The target was N-(5'-phosphoribosyl)anthranilate isomerase from Bacteroidota.

Target sequence: MKTKVCGLRQPENIIKVLNVGIDYAGFIFFEGSSRYAGQPAFAKWMADNDPLFANTKRVGVFVNSGLDIILNTVHDYHLDYVQLHGNESAGYCRELKLLWSVSTLRKAIICKAFSITPDFDFSVTDEYADSCELFVFDTGGQKDHGGTGLKWDWDKLSEYKGNTPFLLSGGITPHDGRRIQLLDHPQLAGVDLNSKFESEPGIKEVDKLSHFLEDLKA

Starting minibinder: MDEVFRENYRRLERLVRRYFTPDEARRFEGIFRRLREAESRSEFIRVFIEFARLLKRLIRERARR

Predicted structure:
């Protein structure tokens, strides 16, 4: 089971998190976020430190951004994945994939996030399968993009019949490792961790991460 | 001009010639001129997005014939 840690932005903390051993490092490029990573000095640090990420994929998180912003940010921050966490259509995803397929620009893998509400219809994910290689299933709700810290009803995962692997997201705490280990879904690829593992926005508590990862071991 | 831009021009021109007739390819002339004249990566990317949208439209038009 793979682990993504999202909302990273501070180099010294990132180094500590990488030393724990994670599969995906998430960086938020939505200006409304308290975890916003889009400062030019940080772009230079990311570009200068590729060796630190030899075993970890870099994921940029965007919310309804223009395609030009995506392409420039992938280049500047040396991203491996883009996570589309807004209302981006399947057509938007296909256009982005087309742009990468016909160019020599730095390419990224497309991940689409879906907000899971009690009435969410998982069949909507089918039209994304041709352009997106990974999904994130996150708690849906009132406000915004992962801000509630609440879980969604994971029994609803039985309704997902697609073949695209996904990361479980939304309100995951350091104490959820055993519950997640016992989930039995053929497409469950990993987990996405953020606010419940922080001392403050953008600063992860490494001891909480290490403890949680020990619990995930099979 | 940046070598990355020149390599992309050649790639895009080959794509258009492979898939389209000369008449269809002429619809890209303005876009190719703007790609050649782009002075920054950001400017190139904006015109490149226009290229991809025209390419997608023409593929759809061709499929309907």
């Amino acid at each position: 089971m793979k682990t993504k840690v999202c909302g990273l932005r501070q180099p010294e903390n990132i180094i500590k998190v990488l030393n724990v051993g994670i599969d995906y490092a998430g960086f938020i490029f939505f200006e409304g976020s308290s975890r916003y990573a889009g400062q030019p000095a940080f772009a230079k640090w990311m570009a200068d430190n590729d060796p630190l990420f030899a075993n970890t994929k870099r994921v940029g998180v965007f919310v309804n951004s223009g395609l030009d912003i995506i392409l420039n940010t992938v280049h500047d921050y040396h991203l491996d994945y883009v996570q589309l966490h807004g209302n981006e259509s399947a057509g938007y995803c296909r256009e982005l994939k087309l742009l990468w397929s016909v160019s020599t620009l730095r390419k990224a893998i497309i991940c689409k996030a879906f907000s899971i509400t009690p009435d969410f219809d998982f069949s909507v994910t089918d039209e994304y399968a041709d352009s997106c290689e990974l999904f994130v299933f996150d708690t849906g709700g009132q406000k915004d993009h992962g801000g509630t810290g609440l879980k969604w009803d994971w029994d609803k995962l039985s309704e997902y019949k697609g073949n695209t692997p996904f990361l479980l997201s939304g309100g995951i705490t350091p104490h959820d490792g055993r519950r997640i280990q016992l989930l039995d879904h053929p497409q469950l690829a990993g987990v996405d961790l953020n606010s419940k593992f922080e001392s403050e926005p953008g600063i992860k508590e490494v001891d909480k991460l290490s403890h949680f990862l020990e619990d995930l071991k099979a | 001009m940046d070598e990355v831009f020149r390599e992309n021009y050649r790639r895009l021109e080959r794509l258009v010639r492979r898939y389209f007739t000369p008449d269809e390819a002429r619809r890209f002339e303005g876009i190719f001129r703007r790609l050649r004249e782009a002075e920054s990566r950001s400017e190139f990317i904006r015109v490149f997005i226009e290229f991809a949208r025209l390419l997608k439209r023409l593929i759809r038009e061709r499929a309907r014939r």

Every structure and binding outcome here was computed, and none was measured.

The first step scored the binder swap R11Y against the starting design, and predicted binding was far better. On binder helix 1, arginine had rested against target V102 and S103. Tyrosine kept both and reached target T104, while binder F5 picked up target H75 and binder L55 met target V102. An aromatic ring may have suited this uncharged stretch better than a flexible, charged chain. The variant became the parent sequence, the base for further swaps.

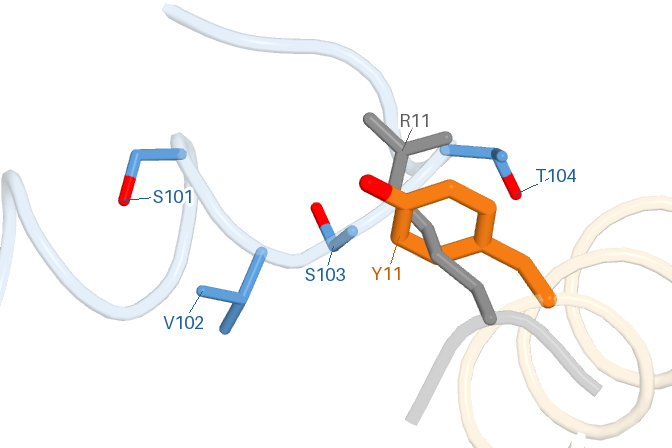
R11Y beside target S101, V102, S103 and T104, with the old side chain gray, the new one orange and target residues blue. Dashes in these pictures mark polar contacts in a single prediction; the discussion ignores those that don't recur across predictions.

For I49D, the model's output was severely impaired binding. Isoleucine on binder helix 3 had touched target L67, D68 and L99, whereas aspartate held no steady contact and the binder sat differently. A negative charge was probably unwelcome between two leucines and another acid. I49 stayed.

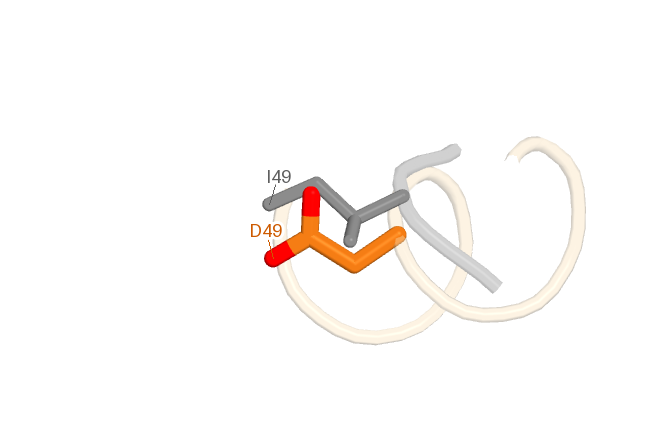
I49D, with the old binder laid onto the new pose and no target residue near enough to draw.

With L55Y, the modelled complex seemed more tightly bound. Both side chains at this helix 3 position lay against target V102 alone, so the contacts did not explain the gain, though the broader ring may have covered the valine more fully. L55Y joined the parent sequence.

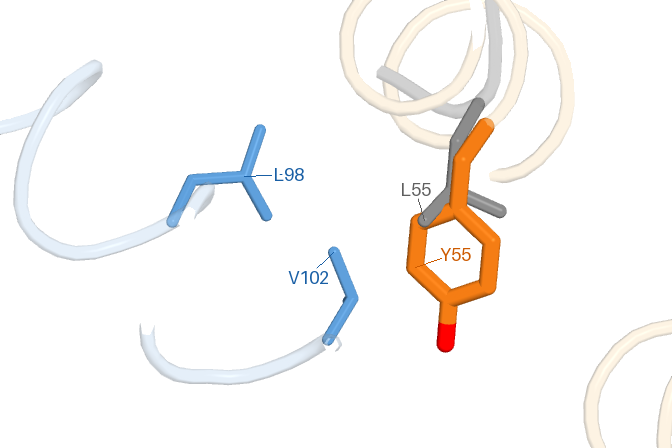
L55Y near target L98 and V102.

The I45W variant was compared with the parent sequence, and its predicted binding was worse. Isoleucine on helix 3 had met target D68 and L71. Tryptophan kept these, reached target L105 and hydrogen-bonded to target N72, but binder F48 lost target L71. The bulky ring may have won its new contacts at the expense of a neighbor's fit, and the swap was dropped.

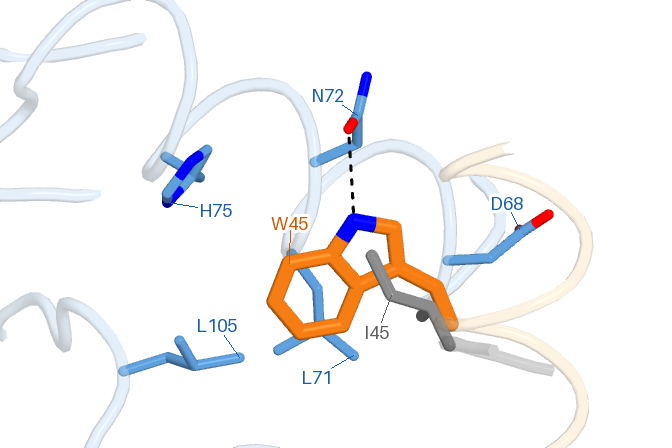
I45W among target D68, L71, N72, H75 and L105.

The prediction for F48W was impaired binding. Phenylalanine on helix 3 had nestled among target L71, L99, V102, S103 and L105, a largely hydrophobic patch. Tryptophan retained them and hydrogen-bonded to the V102 backbone, but binder N8 lost its packing against target S103 and L105, and binder R41 its salt bridge to target D76. The larger ring possibly unsettled the surrounding interface, and F48 stayed.

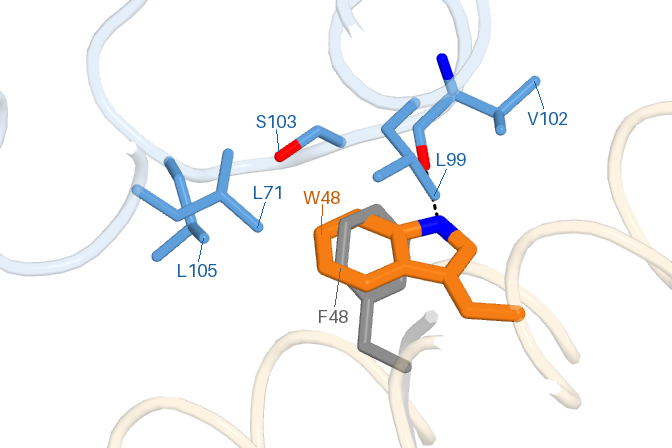
F48W among target L71, L99, V102, S103 and L105.

With F48M, the computed complex seemed more loosely bound. Methionine held target L99 and S103 but let go of L71, V102 and L105. Being hydrophobic was apparently not enough, as a slender chain covered less of the patch than a flat ring. The parent sequence was unchanged.

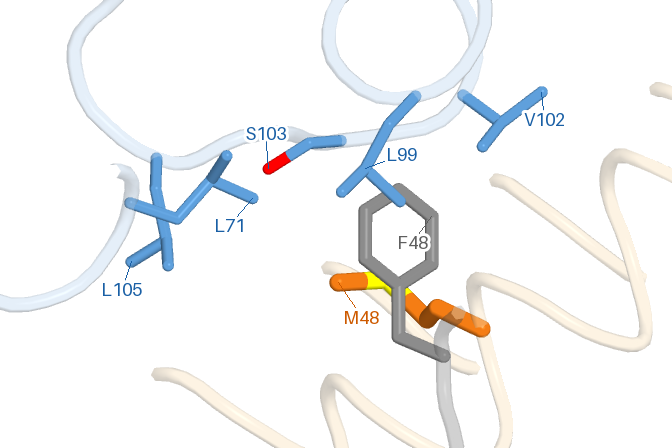
F48M among target L71, L99, V102, S103 and L105.

The next step weighed A52G against the parent sequence, and binding was predicted to be better. Alanine on helix 3 had pressed against target L98 and L99, which glycine only grazed. Binder Y55 gained target L98, and binder I49 traded target L99 for L71. Removing the methyl group may have let those larger neighbors settle more favorably, despite glycine's usual cost to helix stability. A52G was carried forward.

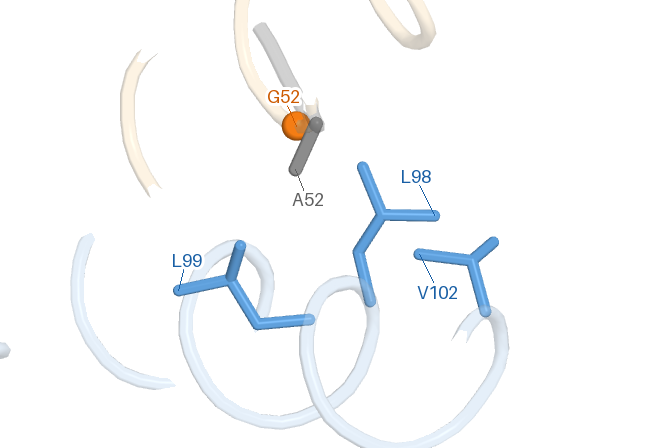
A52G beside target L98, L99 and V102.

For I59R, the model returned essentially unaltered binding. Neither side chain, far along helix 3, made lasting contact with the target, which probably explained why the added charge mattered little. The swap was not kept.

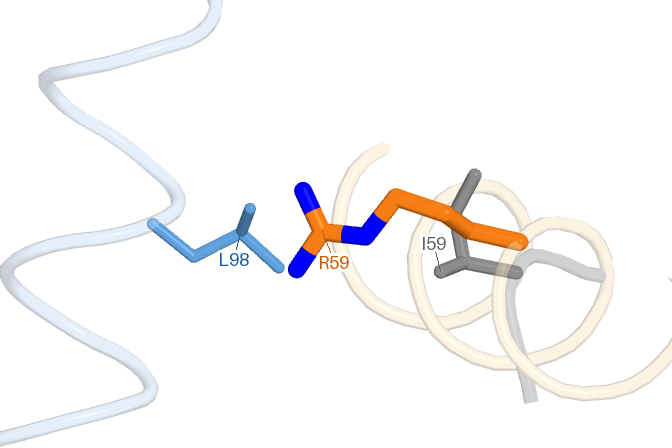
I59R with target L98.

With F5I, the predicted complex seemed about as tightly bound. Phenylalanine on helix 1 had leaned on target H75 and L105, while isoleucine merely brushed L105. Those contacts apparently contributed little, and the parent sequence retained F5.

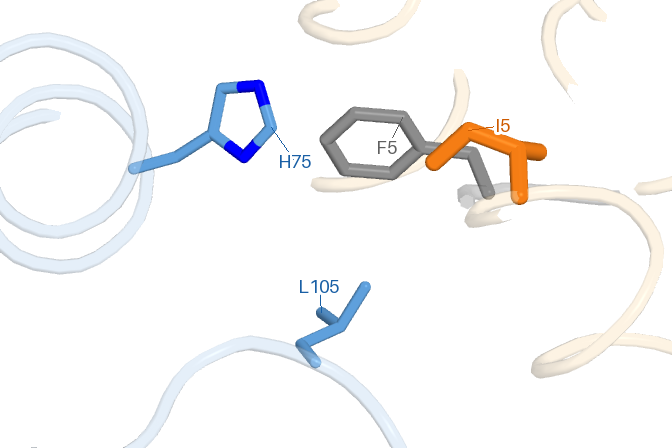
F5I near target H75 and L105.

Set against the parent sequence, V4E was judged worse in predicted binding. Valine on helix 1 had only skimmed target T104 and L105. Glutamate touched L105 and hydrogen-bonded to target H75, but binder F48 lost its own contact with L105. The new bond may not have repaid that loss and the cost of placing a charge beside a leucine. V4 stayed.

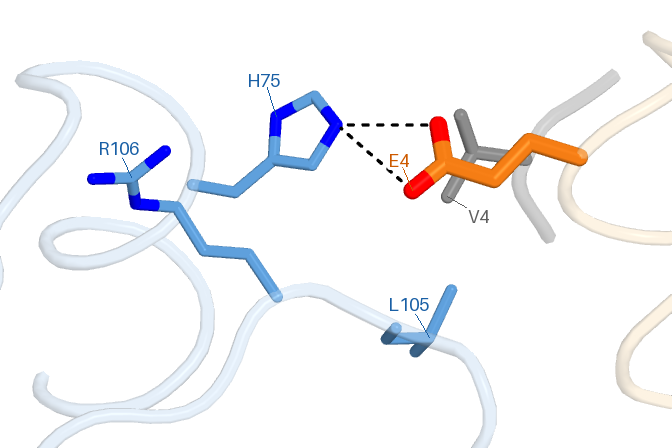
V4E near target H75, L105 and R106.

The model's output for the reversal Y11R was greatly impaired binding. Arginine still met target V102, S103 and T104 and added hydrogen bonds to the backbone of target S101 and V102. However, binder N8 lost a hydrogen bond to target T104, and binder F51 lost target V102. As in the first step, the ring seemed to support the surrounding interface better, and Y11 remained.

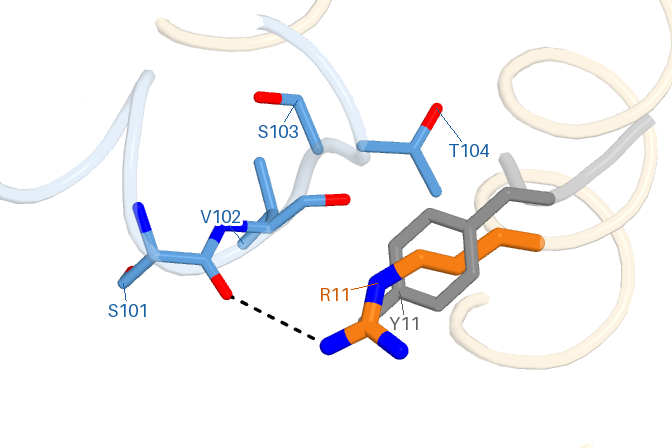
Y11R beside target S101, V102, S103 and T104.

With F48H, the modelled complex seemed far more loosely bound. Histidine touched target S103 and hydrogen-bonded to the backbone of target V102, but gave up phenylalanine's hydrophobic contacts with target L71, L99, V102 and L105. A smaller, polar ring was probably a poor match for this oily patch. The swap was discarded.

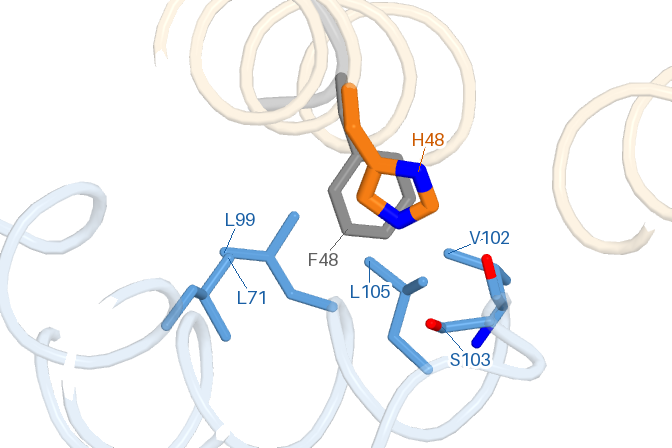
F48H among target L71, L99, V102, S103 and L105.

The I45E variant was scored against the parent sequence, and its predicted binding was far worse. Isoleucine had sat against target D68, L71 and N72. The variant could not be placed reliably on the target, so its contacts were unknown. Repulsion from D68 and loss of hydrophobic contact with L71 were plausible causes. I45 stayed.

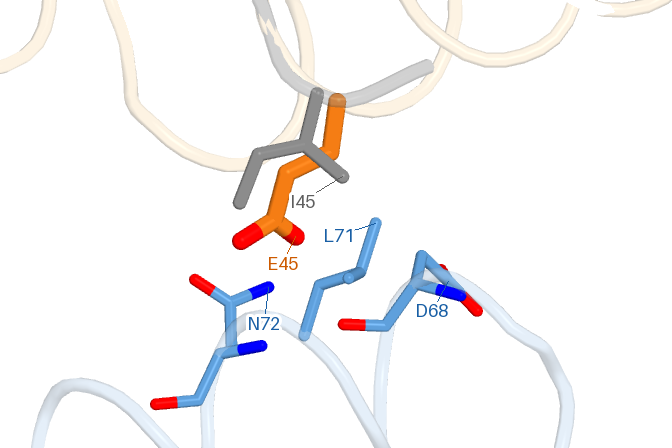
I45E laid onto the earlier design's pose, beside target D68, L71 and N72.

For the reversal Y55L, the prediction was impaired binding. Tyrosine had by now spanned target L98 and V102, whereas leucine reached only V102, and binder K56 also lost target L98. This agreed with the earlier suggestion that a broad ring covered this surface better. Y55 was retained.

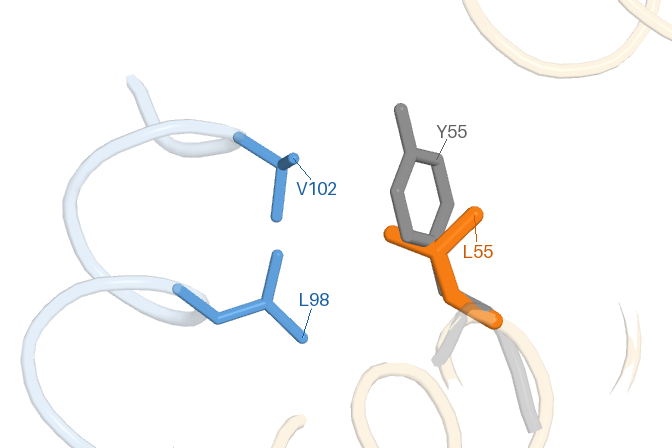
Y55L near target L98 and V102.

With R41Q, the computed complex seemed more tightly bound. Arginine on helix 3 had hydrogen-bonded to target N72 and H75 and formed a salt bridge with target D76. Glutamine hydrogen-bonded to N72 and D76 and lay against H75, which binder D2 now touched too. The shorter, neutral amide may have fitted this polar cluster well enough to outweigh the lost salt bridge. R41Q entered the parent sequence.

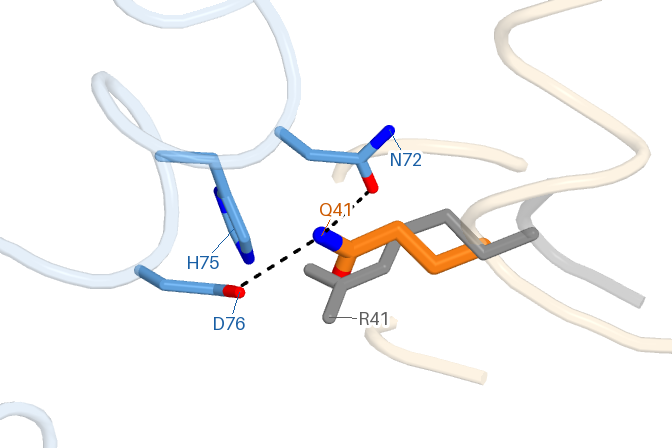
R41Q beside target N72, H75 and D76.

When R62Q was compared with the parent sequence, its predicted binding was roughly equivalent. Near the end of helix 3, neither side chain engaged the target steadily. Binder D2 lost target H75, apparently at little cost. The swap was not adopted.

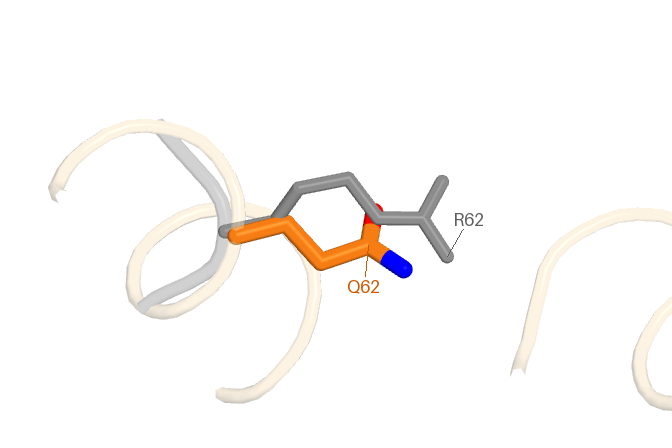
R62Q, with no target residue near enough to draw.

The best design overall was R11Y+R41Q+A52G+L55Y. It was predicted to bind far better than the starting design, with a confidently modelled interface.

Final sequence: MDEVFRENYRYLERLVRRYFTPDEARRFEGIFRRLREAESQSEFIRVFIEFGRLYKRLIRERARR

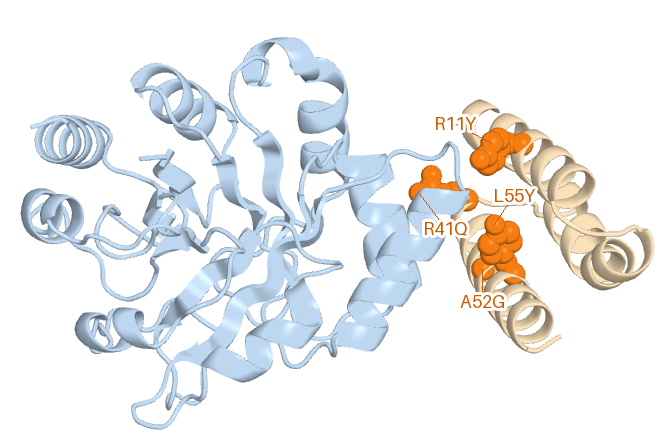
The whole final complex, with the target pale blue, the binder pale orange and the side chains of R11Y+R41Q+A52G+L55Y as orange spheres.

The predictions favored a binder with a closely fitted hydrophobic center on helix 3. Binder F48 covered target L71, L99, V102 and L105, and outperformed tryptophan, methionine and histidine. Beside it, binder I45 and I49 lay against target D68 and L71. Around this center, the predictions preferred tyrosine at binder position 11, along target V102 to T104, and at 55, over target L98 and V102, with glycine rather than alanine at 52. Neutral amides supplied the hydrogen bonds: binder Q41 to target N72 and D76, and binder N8, which was never varied, to target S103 and T104.

The changes to avoid, on these predictions, were above all acids at binder positions 45 and 49, histidine at 48 and arginine at 11, followed by swaps such as tryptophan at 45 and glutamate at 4. Those tried at 5, 59 and 62 made little difference. Several losing variants formed new hydrogen bonds, so this target appeared to reward a side chain's fit with its neighbors more than any single added bond.